Side-chain edits in a nanobody against a Sphingomonas Rap1a domain protein

The target is a Rap1a immunity protein domain-containing protein from Sphingomonas: MKTILMAVALTVTLASPANAAMDVNTFLTKVAALKAKGMRALFSSDIGLLKREAGAAVTQIDAEKKARAKAGQPPLYCSPEGKKMSSDEMIAGLQEIPAAQRGMSLKDGFLRVIARRNPCP

The starting nanobody, numbered sequentially along its chain, is: QVQLQESGGGLVQAGGSLRLSCAASAADIRGYFMGWYRQAPGKERAAAAAANSDGTTYAADSVKGRFTISRDNAKNTVYLQMNSLKPEDTAVYYCAALLTRNSLNFYWGQGTQVTVSS

Every structure and change in binding described here comes from computation, not measurement.

The first mutant puts methionine in place of both Ala97 and Leu104 in the binder's CDR3 loop. Ala97 grazes target Leu42, while Leu104 rests against target Phe27 and Leu50. Predicted affinity falls sharply. No reliable bound structure emerges, so neither edit can be singled out, and the starting design remains the running best.

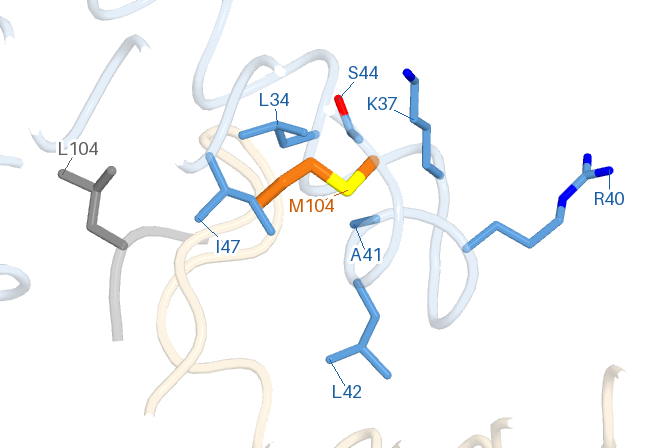
Methionine (orange) in place of Leu104 (gray), overlaid on the earlier pose, with target residues including Leu34, Leu42 and Ile47 in blue. Dashes in these pictures mark polar contacts in a single prediction; the text goes by what most predictions agree on, which may be fewer bonds.

Next comes glycine in place of Asn102, a CDR3 residue that hydrogen-bonds to target Ser87 and Asp88. The mutant ranks lower. Its placement on the target is uncertain, though lost hydrogen bonds or a floppier loop could be responsible.

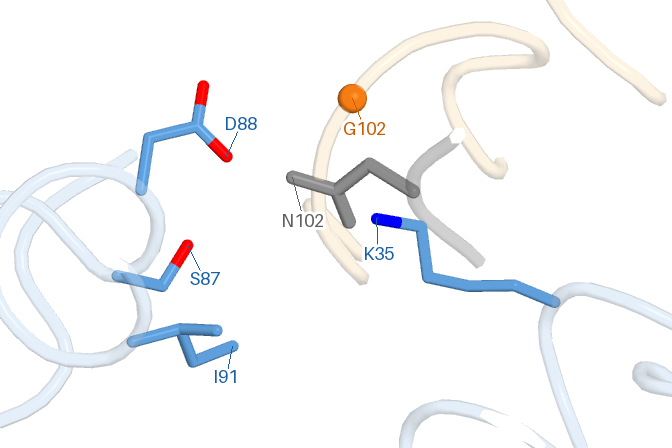
Glycine in place of Asn102, near target Ser87 and Asp88.

Tyrosine in place of Phe33 in CDR1 is paired with isoleucine in place of Tyr58 in CDR2. Phe33 touches target Gly38, Met39 and Leu42, and Tyr58 touches target Met39 and Phe43. Predicted affinity rises, and both edits enter the running best. Tyr33 keeps Gly38 and Met39, while Ile58 keeps its predecessor's partners and adds target Arg40. The pair may fit better around Met39, but their contributions cannot be separated.

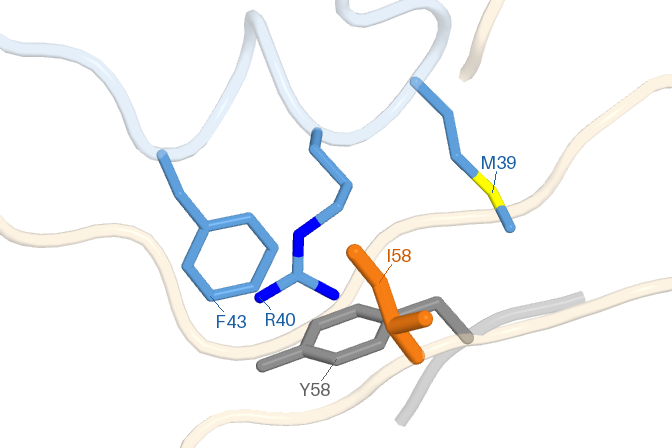
Isoleucine in place of Tyr58, beside target Met39, Arg40 and Phe43.

Leucine now goes in place of Tyr33, which lies against target Gly38 and Met39, and serine in place of Thr57, a CDR2 residue that only brushes Met39. This mutant ranks far lower. It has no dependable pose; perhaps leucine cannot cover the helix at Gly38 as a flat ring does, though the serine may also matter.

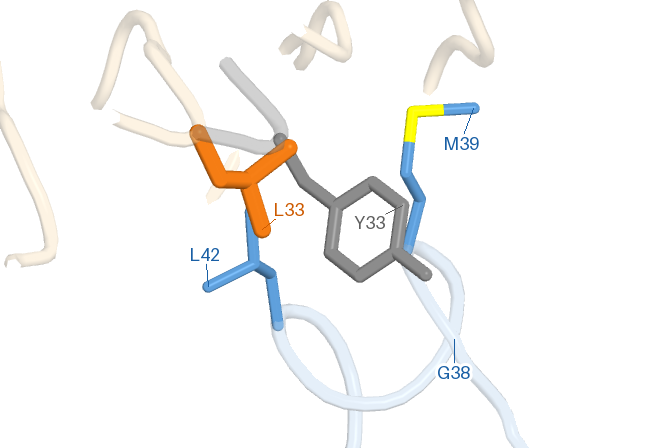
Leucine in place of Tyr33, near target Gly38, Met39 and Leu42.

Another mutant combines leucine in place of Tyr33 with arginine in place of Phe106, which contacts target Leu42, Ile47 and Lys51 from CDR3. It is predicted to bind much more weakly, and the complex cannot be modelled with confidence. Suspicion falls on the shared leucine, although a charge beside nonpolar Leu42 and Ile47 could be costly too.

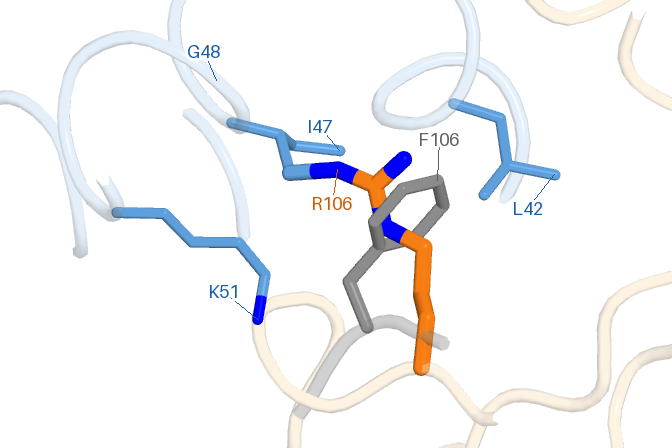
Arginine in place of Phe106, near target Leu42, Ile47 and Lys51.

Leucine is then tried in place of Thr100, a CDR3 residue with no lasting target contact. The mutant ranks higher and becomes the running best. Leu100 lies against target Lys35, and the backbones of binder Arg101 and Asn102 gain hydrogen bonds to that lysine. Leucine probably suits the lysine's hydrocarbon stem and helps settle the neighbouring loop.

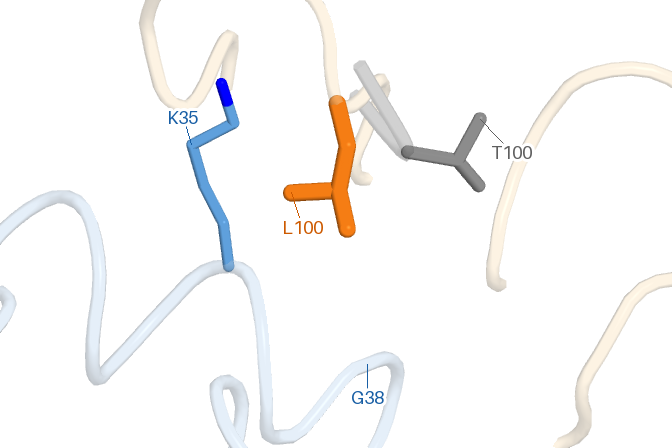
Leucine in place of Thr100, beside target Lys35 and Gly38.

Three edits follow together: valine in place of Tyr33, phenylalanine in place of Ser103 and leucine in place of Asn105. Tyr33 covers target Gly38 and Met39, while the two CDR3 residues engage target Ser87 and Asp88. Predicted affinity falls steeply. Val33 meets target Met39 and Leu42, Phe103 lies over by target Val31 and Leu34, and Leu105 loses the asparagine's hydrogen bonds. Disrupted polar contacts, the missing ring at position 33, or both may explain the loss.

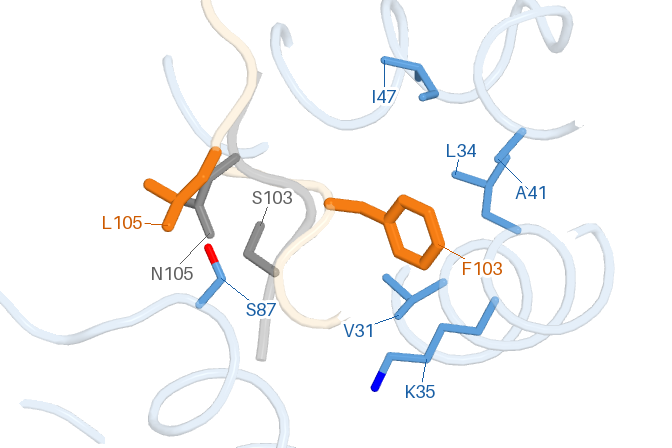
Phenylalanine and leucine in place of Ser103 and Asn105, with the old binder overlaid on the new pose, near target Val31, Leu34 and Ser87.

Glycine goes in place of both Asn102, which touches target Lys35, Asp88 and Ile91, and Ser103, which touches target Ser87 and Asp88. Predicted affinity is about unchanged, and the running best stands. The glycines keep backbone hydrogen bonds to Lys35 and Asp88, suggesting that the main chain does much of the work. Gly102 was costly in the starting design, so its effect seems to depend on the surrounding loop.

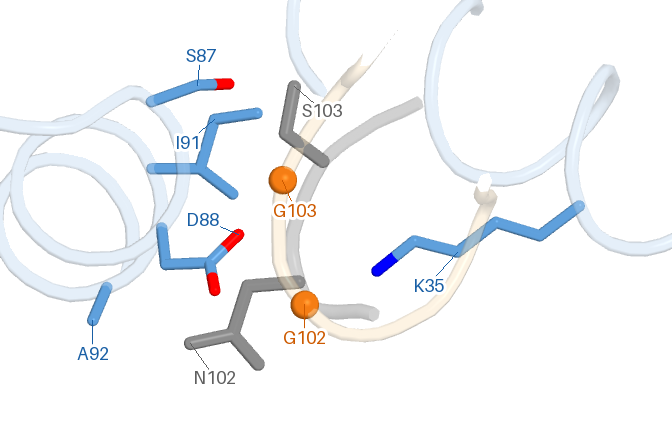
Glycines in place of Asn102 and Ser103, near target Lys35, Ser87 and Asp88.

The next edit is isoleucine in place of Leu104, which by now sits against target Val31, Leu34 and Lys35. The mutant ranks about level with the running best and is not adopted. Isoleucine retains Val31 and Leu34, as might be expected of an equally large nonpolar side chain.

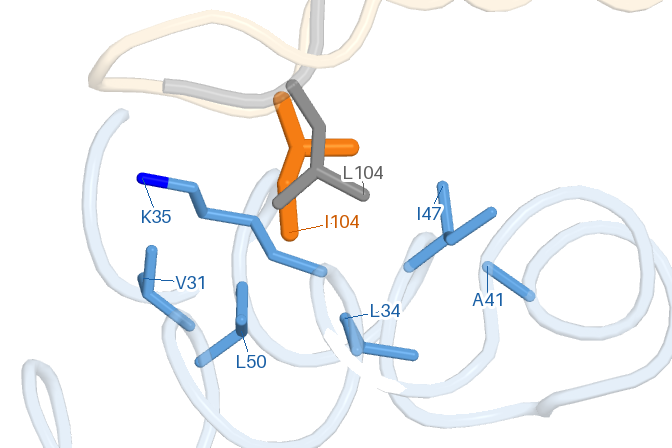
Isoleucine in place of Leu104, beside target Val31, Leu34 and Lys35.

Lysine in place of Ile58 comes with alanine in place of Arg101. Ile58 spans target Met39, Arg40 and Phe43, and Arg101 forms a salt bridge with target Asp88. Predicted binding is far weaker. Lys58 holds only Phe43, and alanine cannot make the salt bridge, so two separate parts of the interface probably suffer.

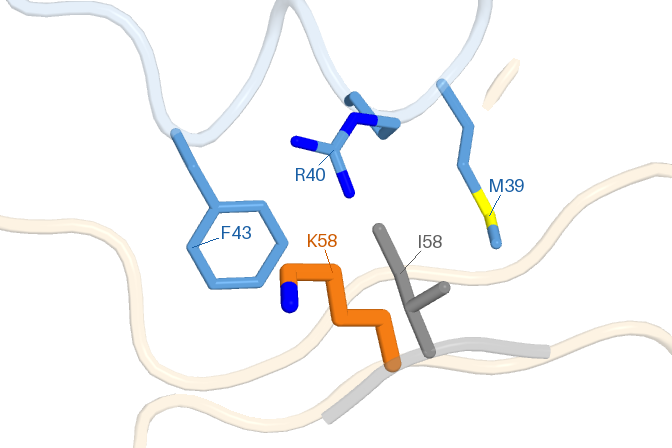
Lysine in place of Ile58, near target Met39, Arg40 and Phe43.

Lysine in place of Ile58 is also tried with aspartate in place of Asn52, a CDR2 residue resting on target Met39. The mutant ranks lower. Lys58 again keeps only target Phe43, and Asp52 scarcely reaches Met39, suggesting that charges suit this greasy patch poorly. The milder loss with Arg101 present hints that its salt bridge matters, without isolating it.

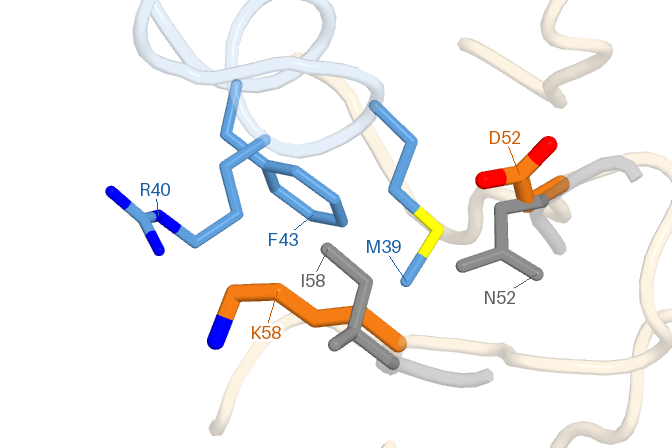
Lysine and aspartate in place of Ile58 and Asn52, near target Met39, Arg40 and Phe43.

Another mutant has asparagine in place of Thr56 in CDR2, isoleucine in place of Leu104 and leucine in place of Phe106. On the target, Thr56 skims Met39, Leu104 touches Val31, Leu34 and Lys35, and Phe106 touches Leu42. This mutant is predicted to bind more tightly, and all three edits are carried forward. Ile104 adds target Ile47, binder Ser103 gains a hydrogen bond to target Ser87, and Asn56 and Leu106 make only glancing contact. Since Ile104 alone changed little, the gain seems to need one or both of the other edits, for reasons the contacts leave unclear.

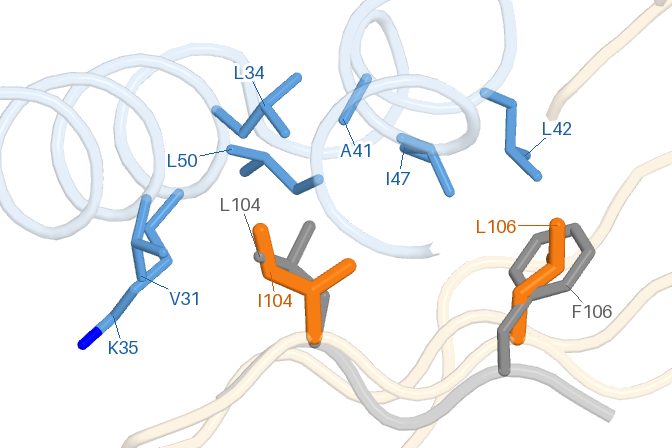
Isoleucine and leucine in place of Leu104 and Phe106, near target Val31, Leu34, Leu42 and Ile47.

Phenylalanine is put in place of Arg101, the salt-bridge partner of target Asp88. Predicted affinity falls. The ring lies against Asp88 and the backbone still bonds to target Lys35, so the missing charge pair is the likely cause.

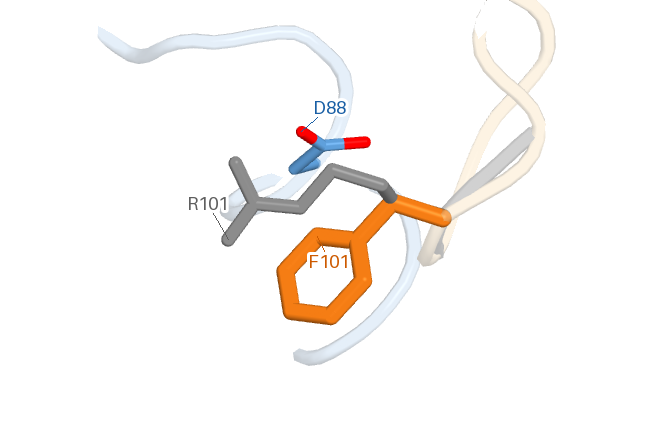
Phenylalanine in place of Arg101, beside target Asp88.

Tyrosine goes in place of Ile104, which nestles among target Val31, Leu34, Lys35 and Ile47. The mutant ranks far lower. Tyr104 keeps Val31 but turns toward target Ser87 and Ile91, hydrogen-bonding to Asp88, while binder Leu100 loses its contacts. The larger, polar-tipped ring apparently fits the nonpolar site badly and displaces the loop.

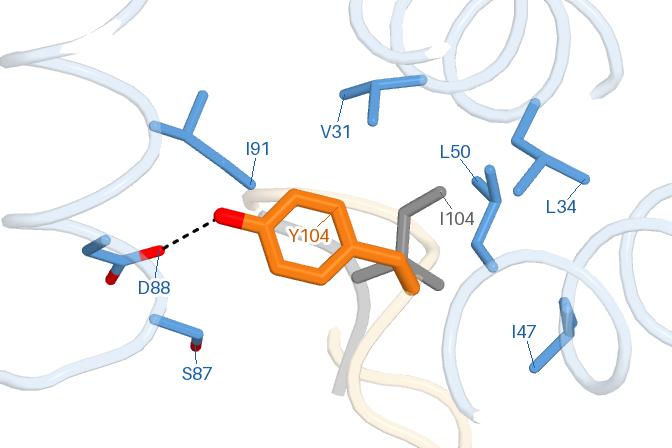
Tyrosine in place of Ile104, near target Val31, Ser87, Asp88 and Ile91.

Glycine in place of Leu98 accompanies valine in place of Leu100. The first leucine touches target Leu42, and the second target Lys35 and Gly38. There is a large fall in predicted affinity. Neither new residue maintains contact, and binder Ile104 loses target Leu34. The shorter residues probably lack the reach, though either could account for most of the loss.

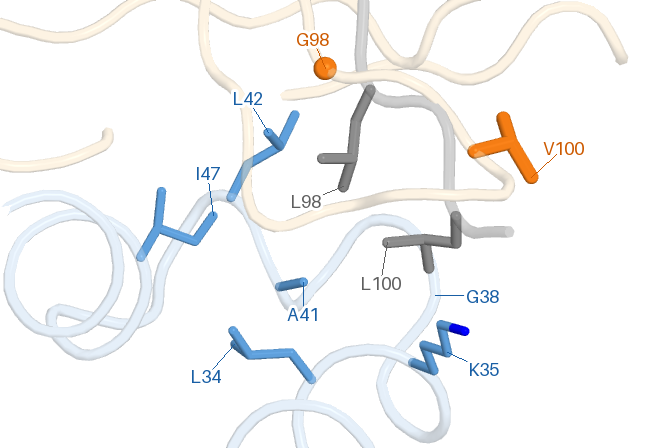
Glycine and valine in place of Leu98 and Leu100, near target Lys35, Gly38 and Leu42.

In CDR2, phenylalanine goes in place of Ala50, which lightly touches target Met39, Leu42 and Phe43, and lysine in place of Thr57, which grazes Met39. The mutant is predicted to bind more weakly. Phe50 presses on Met39 and Leu42 and Lys57 stays peripheral, but binder Asn52 loses its hold on Met39. The ring may crowd its neighbours, although the lysine cannot be excluded.

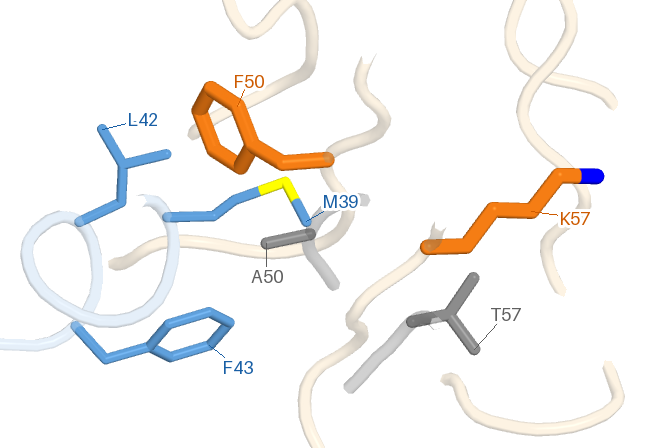
Phenylalanine and lysine in place of Ala50 and Thr57, near target Met39, Leu42 and Phe43.

The best design overall carries Tyr33, Asn56, Ile58, Leu100, Ile104 and Leu106. It ranks far higher than the start, and its interface is predicted with confidence.

Its sequence is: QVQLQESGGGLVQAGGSLRLSCAASAADIRGYYMGWYRQAPGKERAAAAAANSDGNTIAADSVKGRFTISRDNAKNTVYLQMNSLKPEDTAVYYCAALLLRNSINLYWGQGTQVTVSS

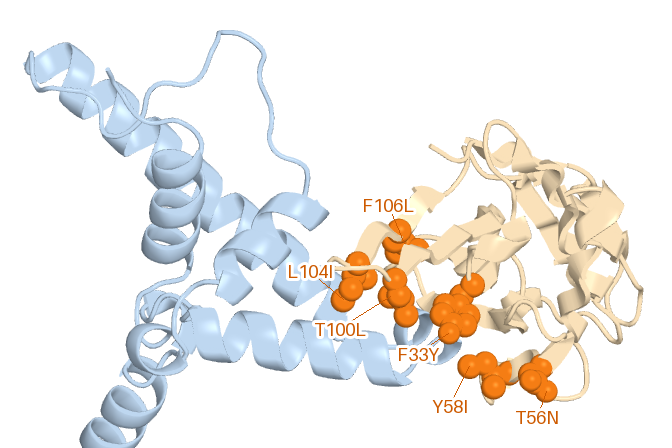
The final complex, with the target pale blue, the binder pale orange and side chains that differ from the start as orange spheres.

The predictions favor a binder that covers target Gly38, Met39, Leu42 and Phe43 with uncharged side chains: an aromatic ring at binder position 33, asparagine at 52, isoleucine at 58 and leucine at 98, supported by framework Tyr37 and Ala47. Along target Val31, Leu34 and Lys35, they favor leucine at binder position 100, the one edit to raise predicted affinity on its own, and isoleucine or leucine at 104. Target Ser87 and Asp88 call for polar partners, with arginine at binder position 101 and hydrogen bonds from the loop that follows, including Asn105.

They disfavor removing the charge of Arg101 or putting tyrosine at binder position 104. On the less certain evidence of combined edits, they also disfavor aliphatic residues at 33, charges at 52, 58 or 106, bulky rings at 50 or 103, and shorter side chains at 98 and 100.